# Nanobody interface variants against an McjB C-terminal domain-containing protein

The target is the microcin J25-processing protein McjB C-terminal domain-containing protein from Turicibacter.

Target sequence: MPKLKVFIRLGLVKQWLLIRVFILSGIYRFKMLYLPFKYLKKQMGVAKSESKKEVPLSYYEEARSIRNIVLLVCKHTPWESKCLVQALLVQHFLKRKGIATTLYLGVNKDKQDHLMAHAWIRCGEMIVTGQYEKDHFIEVAKFSNESLI

Starting nanobody, numbered sequentially rather than by an antibody scheme: EVQLVESGGGLVRAGGSLRLSCAASLRPFDDGFYYVGWFRQDPGKEREFVAAILLNVGITSYPDSVKGRFTISKDNARNAVYLQMNNLKPEDTAVYYCAVGNFGFFGEGDYRYWGQGTQVTVSS

All structures and effects on binding described here are computed predictions, not measurements.

## CDR3 and its neighboring loops

The first variant combines F105Y, F106Y and G107Y in CDR3. Binder F105 rests on target L33, while F106 contacts target A117 and G107 grazes it. The predicted effect is negative, and the starting design remains the running best. No reliable pose emerges; added hydroxyls and bulk may suit these nonpolar partners poorly, but the swaps cannot be separated.

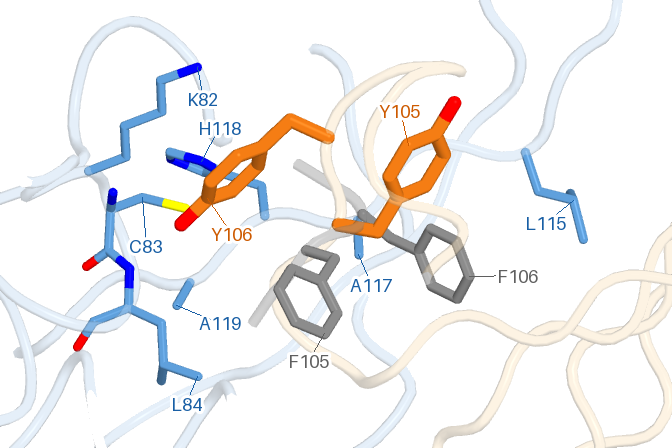
F106Y and F105Y near target L84, L115 and A117, with the variant overlaid on the earlier pose (old side chains gray, new ones orange, target residues blue). The close-ups each come from a single predicted structure, whose polar contacts are dashed; only those that persist from model to model count as bonds in the text.

G104F changes a CDR3 glycine that only brushes target R29, M32 and L84. The predicted effect is positive, making this the running best. The new ring lies against target F37, M44, L84 and L105; binder F106 gains target L84, while F103 loses target F37. The phenylalanine probably fills a hydrophobic space that glycine leaves empty.

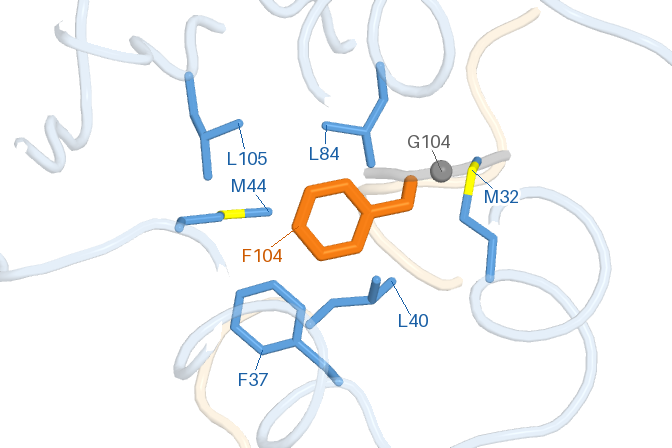
G104F among target M32, F37, M44, L84 and L105.

L54Y and T60Y in CDR2 come with F105E in CDR3. Binder L54 contacts target V107, the T60 backbone hydrogen-bonds to target K109, and F105 lies on target M32 and L33. Together they have a negative predicted effect and are dropped. The placement is uncertain. A charge beside nonpolar residues could be costly, though either tyrosine could also be responsible.

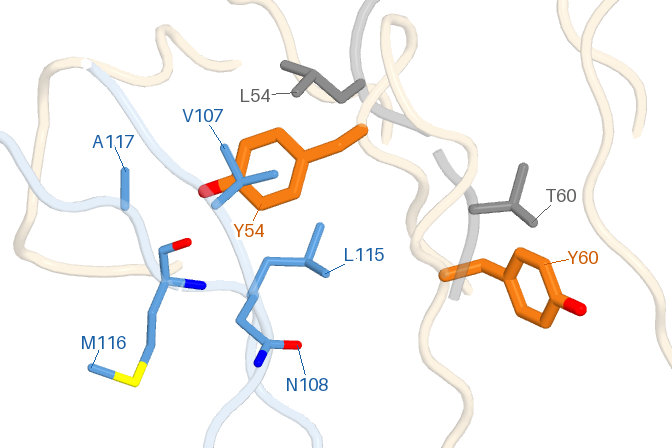
L54Y and T60Y near target V107, N108 and L115.

The next variant joins R27I and F33M in CDR1 with F106M. Binder R27 grazes target P36, F33 contacts target F37, L105 and A141, and F106 meets target C83, L84, A117 and H118. The predicted effect is neutral, so the running best stands. I27 has no consistent partner, M33 keeps only target F37, and M106 moves to target L115. New polar contacts, including a salt bridge from binder K67 to target D113, may offset the lost packing.

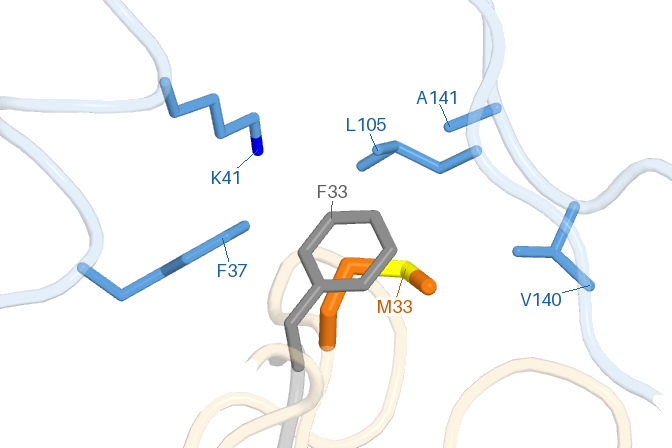
F33M beside target F37, K41, L105 and A141.

S61H in CDR2 accompanies F104Y and F106S. Binder S61 sits against target K109 and L115 and hydrogen-bonds to the target D113 backbone, while both phenylalanines occupy the hydrophobic patch around target L84. A strongly negative effect is predicted, and none is kept. The complex has no dependable pose. Crowding at 61 and added polarity in CDR3 are both plausible causes.

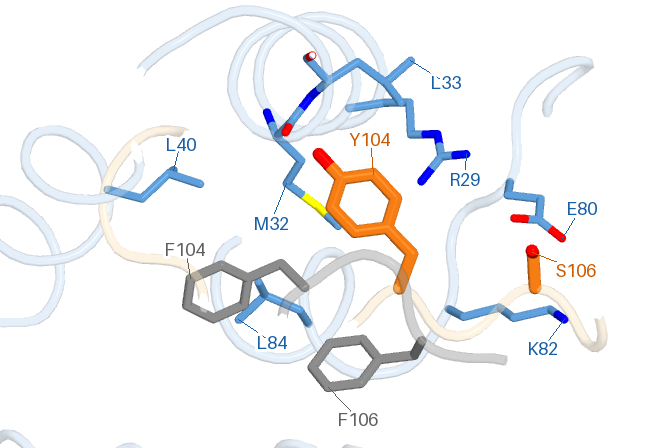
F104Y and F106S near target M32, L33 and L84, with the variant overlaid on the earlier pose.

## CDR2 and the target strands

N56K replaces a binder asparagine in slight contact with target V140. Its predicted effect is negative, and it is discarded. With no trustworthy pose, the contacts offer little explanation, although a long, charged side chain may be unwelcome beside the valine.

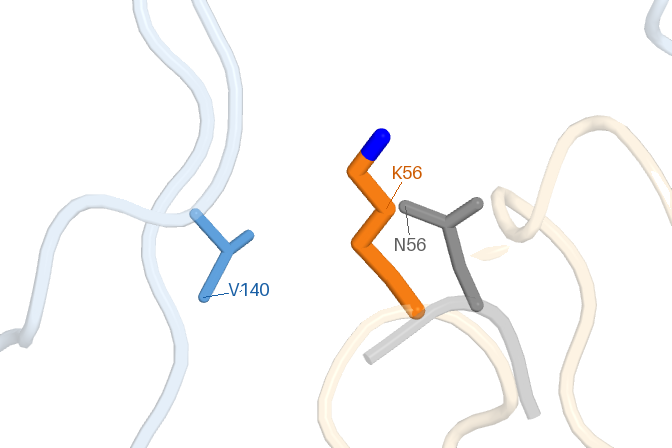
N56K beside target V140.

I59L alters a binder residue that lightly touches target V107, L115 and V140. The predicted effect is negative, so isoleucine stays. The variant cannot be placed reliably, and the contacts do not explain why so conservative a swap matters.

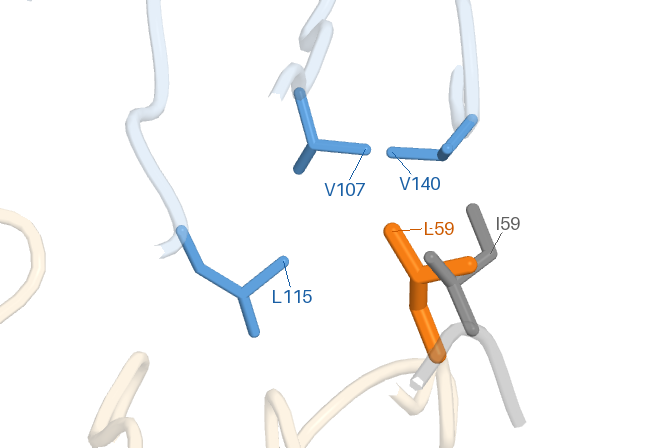
I59L near target V107, L115 and V140.

T60G removes the side chain of the binder residue whose backbone hydrogen-bonds to target K109. This swap has a negative predicted effect and is set aside. Its pose is unresolved. Glycine can make the same backbone bond, so the cost may lie in disturbing the local conformation.

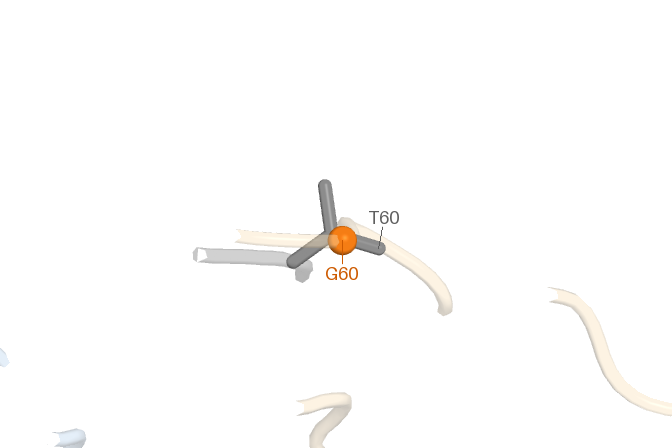
T60G, with the variant overlaid on the earlier pose and no target residue close enough to draw.

T60Y and S61Q are paired with R112F in CDR3. Binder T60 and S61 hydrogen-bond to target K109 and D113, respectively, while R112 lies against target L33 and bonds to its backbone. The predicted effect is strongly negative, and the running best is unchanged. No firm pose results. Phenylalanine cannot donate arginine's side-chain hydrogen bond, and the larger CDR2 residues may fit poorly, but no swap is isolated.

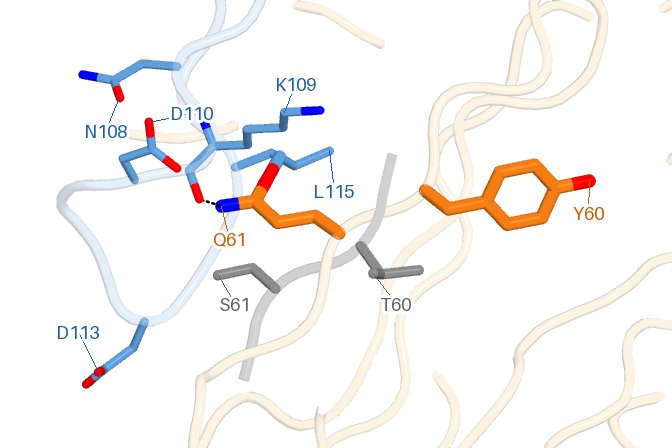
S61Q and T60Y near target K109, D113 and L115.

## CDR1 and contacts across the interface

P28V changes a CDR1 proline with no persistent target contact. The predicted effect is neutral, and the swap is not kept. Valine also finds no partner, which probably explains the tolerance, although binder F106 loses target L84 and H118 and R112 loses its packing against target L33.

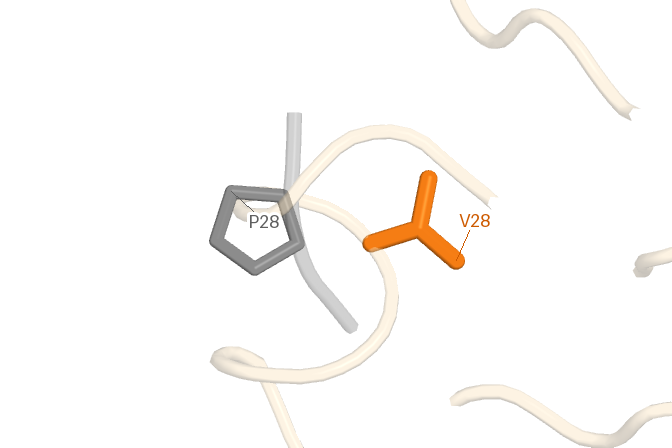
P28V, with the old binder overlaid on the new pose and no target residue close enough to draw.

F33Y, I59F and F106V span the three CDRs. Binder F33 contacts target F37, L105 and A141, I59 skims target V107, L115 and V140, and F106 lies by target L84 and A117. Their combined predicted effect is negligible, and they are not carried forward. Y33 meets target F37, K41, A141 and F143, and F59 spreads over target V107, N108, K109, L115 and I138. V106 touches only target L115, and binder L54 loses target V107, so gains and losses may cancel.

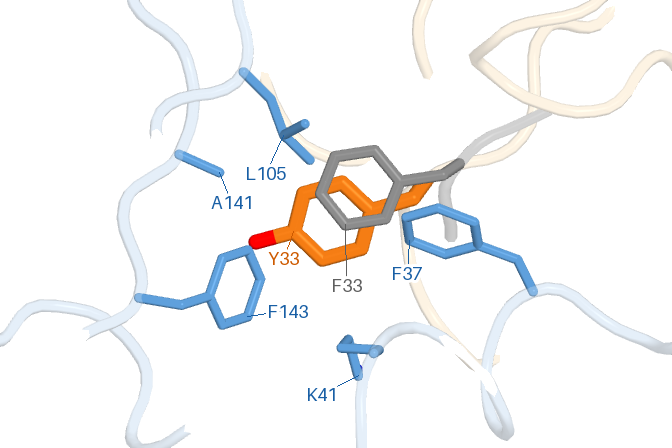
F33Y among target F37, K41, L105, A141 and F143.

F104V shrinks the binder side chain that contacts target F37, M44, L84 and L105. The predicted effect is neutral, and phenylalanine is retained. Valine still reaches target F37 and L84, while binder Y35 gains target M116 and a hydrogen bond to the target A117 backbone. This site appears to need hydrophobic filling more than an aromatic ring.

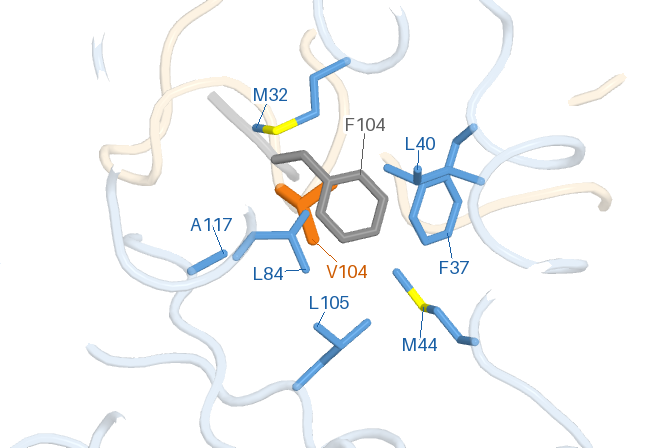
F104V near target F37, M44, L84 and L105.

S61N enlarges the binder serine that lies against target K109 and L115 and bonds to the target D113 backbone. Here the predicted effect is negative, so serine remains. There is no convincing pose. Together with the histidine and glutamine variants, this single swap suggests that the site has room only for a small residue.

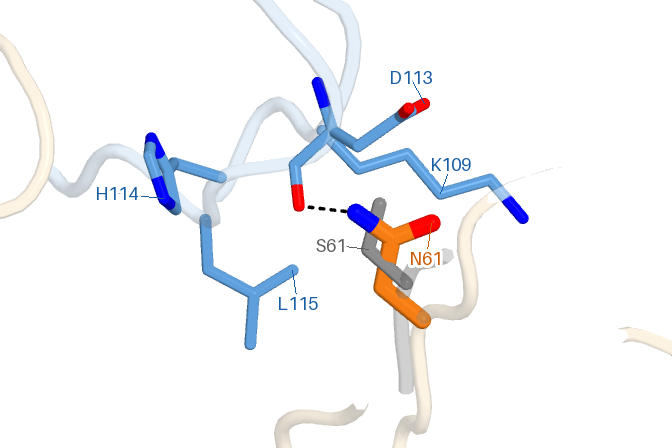
S61N beside target K109, D113, H114 and L115.

V57N in CDR2 is combined with G101A and N102E in CDR3. Binder V57 rests on target V140, G101 has no regular partner, and N102 grazes target F37. The predicted effect is strongly positive, and the variant becomes the running best. E102 hydrogen-bonds to the target F37 backbone, N57 only brushes target V140, and A101 remains without a partner. Binder I59 gains target I138, F103 regains target F37, and F104 reaches target A117. Meanwhile, binder T60 loses its bond to target K109, and F106 leaves target C83 and L84. The new hydrogen bond or a stiffer CDR3 may help seat the phenylalanines, but no single swap can be credited.

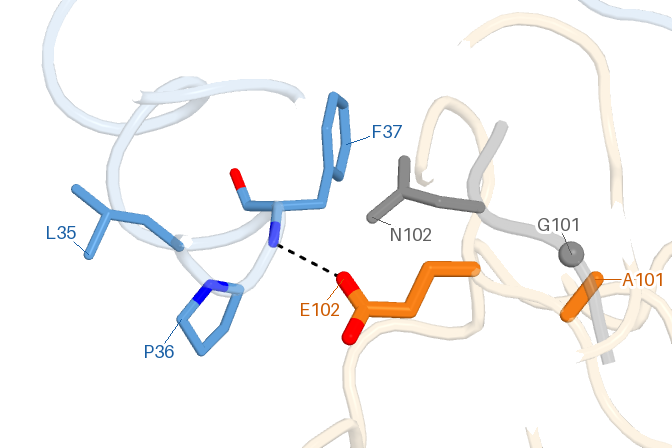
N102E and G101A near target L35, P36 and F37.

## The interface rim and CDR3

N56I replaces the binder asparagine at the edge of target V140. A neutral effect is predicted, leaving the running best in place. Isoleucine makes the same marginal contact, and binder F103 loses target V107. The position seems too peripheral to reward added hydrophobicity.

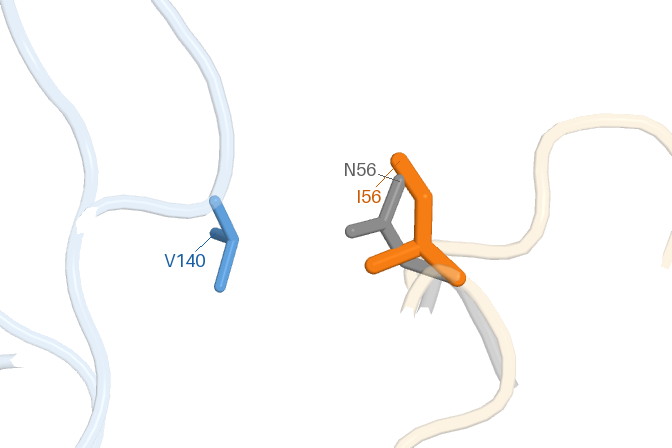
N56I beside target V140.

P28V returns on the current running best, where the binder proline still lacks a steady partner. The predicted effect is neutral, and proline stays. Valine remains out of contact, binder F39 gains target H114, and E102 loses its bond to target F37. That bond alone therefore seems unlikely to explain the earlier gain.

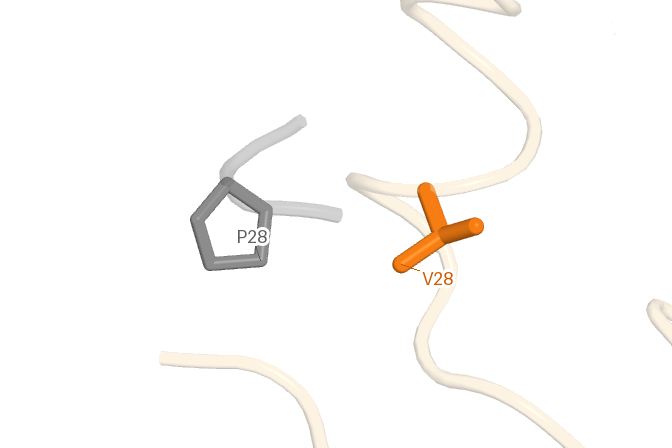
P28V in the later design, with the old binder overlaid on the new pose and no target residue close enough to draw.

G32P swaps a CDR1 glycine that makes no lasting target contact. The predicted effect is strongly negative, and the swap is dropped. Proline reaches target V140 and A141, but framework residue F49 loses target D113 and H114, and binder L54 loses target V140. Its rigid backbone may reshape CDR1 and shift the binder, at a cost that the new contacts do not repay.

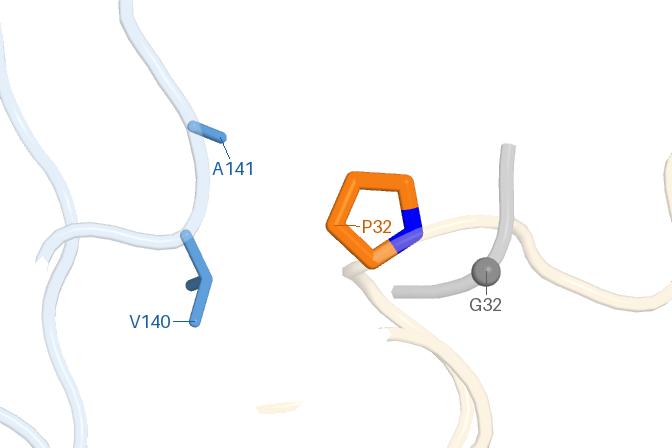
G32P beside target V140 and A141, with the old binder overlaid on the new pose.

F103L replaces the CDR3 ring that spans target F37, L105, V107, A117 and V140. Its predicted effect is strongly negative, so phenylalanine is kept. Leucine retains only target L105 and A117, and new hydrogen bonds from binder Y35 and T60 do not compensate. The broad ring is probably needed to bridge the target's helix and strands.

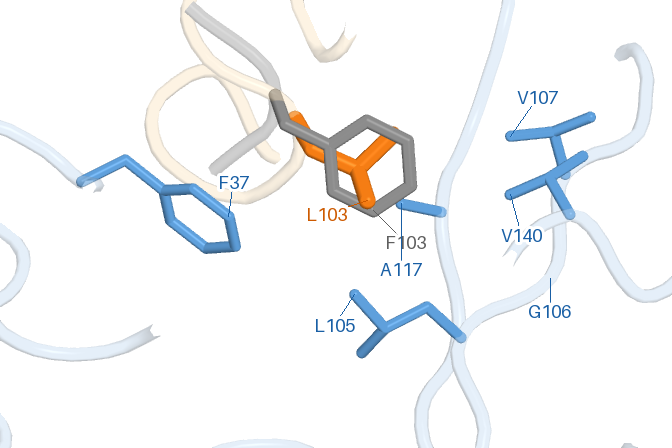
F103L among target F37, L105, V107, A117 and V140.

## The overall interface

The best design overall carries V57N, G101A, N102E and G104F. Their combined predicted effect is strongly positive relative to the start, and the modelled interface is moderately confident.

Final sequence: EVQLVESGGGLVRAGGSLRLSCAASLRPFDDGFYYVGWFRQDPGKEREFVAAILLNNGITSYPDSVKGRFTISKDNARNAVYLQMNNLKPEDTAVYYCAVAEFFFFGEGDYRYWGQGTQVTVSS

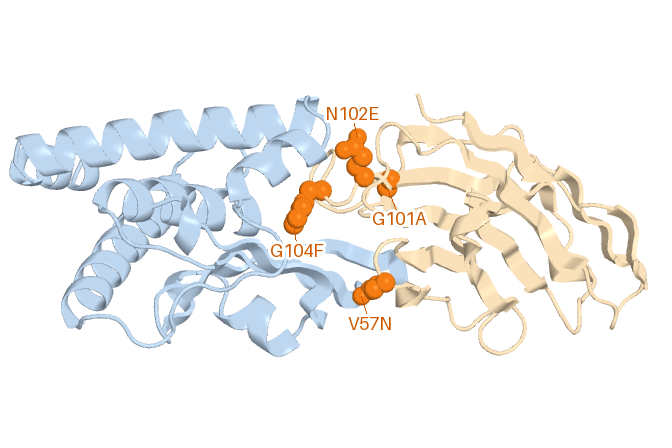
The final complex, with the target pale blue, the binder pale orange and the side chains that differ from the start as orange spheres.

The predictions favor a hydrophobic CDR3 covering the surface between target helix residues F37 and L84 and strand residues L105, V107 and A117. Binder position 103 favors phenylalanine over leucine, while 104 benefits from a nonpolar side chain, either phenylalanine or valine. Binder 33 and 106 accept other hydrophobic residues, at least in combination with further swaps.

Around this core, binder Y35, A52, L54 and I59 cover target V107, L115, I138 and V140, and F49 lies against target D113 and H114. The predictions favor a small serine at binder 61, bonding to the target D113 backbone, and threonine at 60. At the rim, binder D31 forms a salt bridge with target K41, and N57, A101 and E102 are supported as a set.

The swaps to avoid, by these predictions, are proline at binder 32, lysine at 56, leucine at 59 or 103, glycine at 60 and larger residues at 61. Added polarity at binder 104 to 106 is also suspect, although it appears only in combined variants.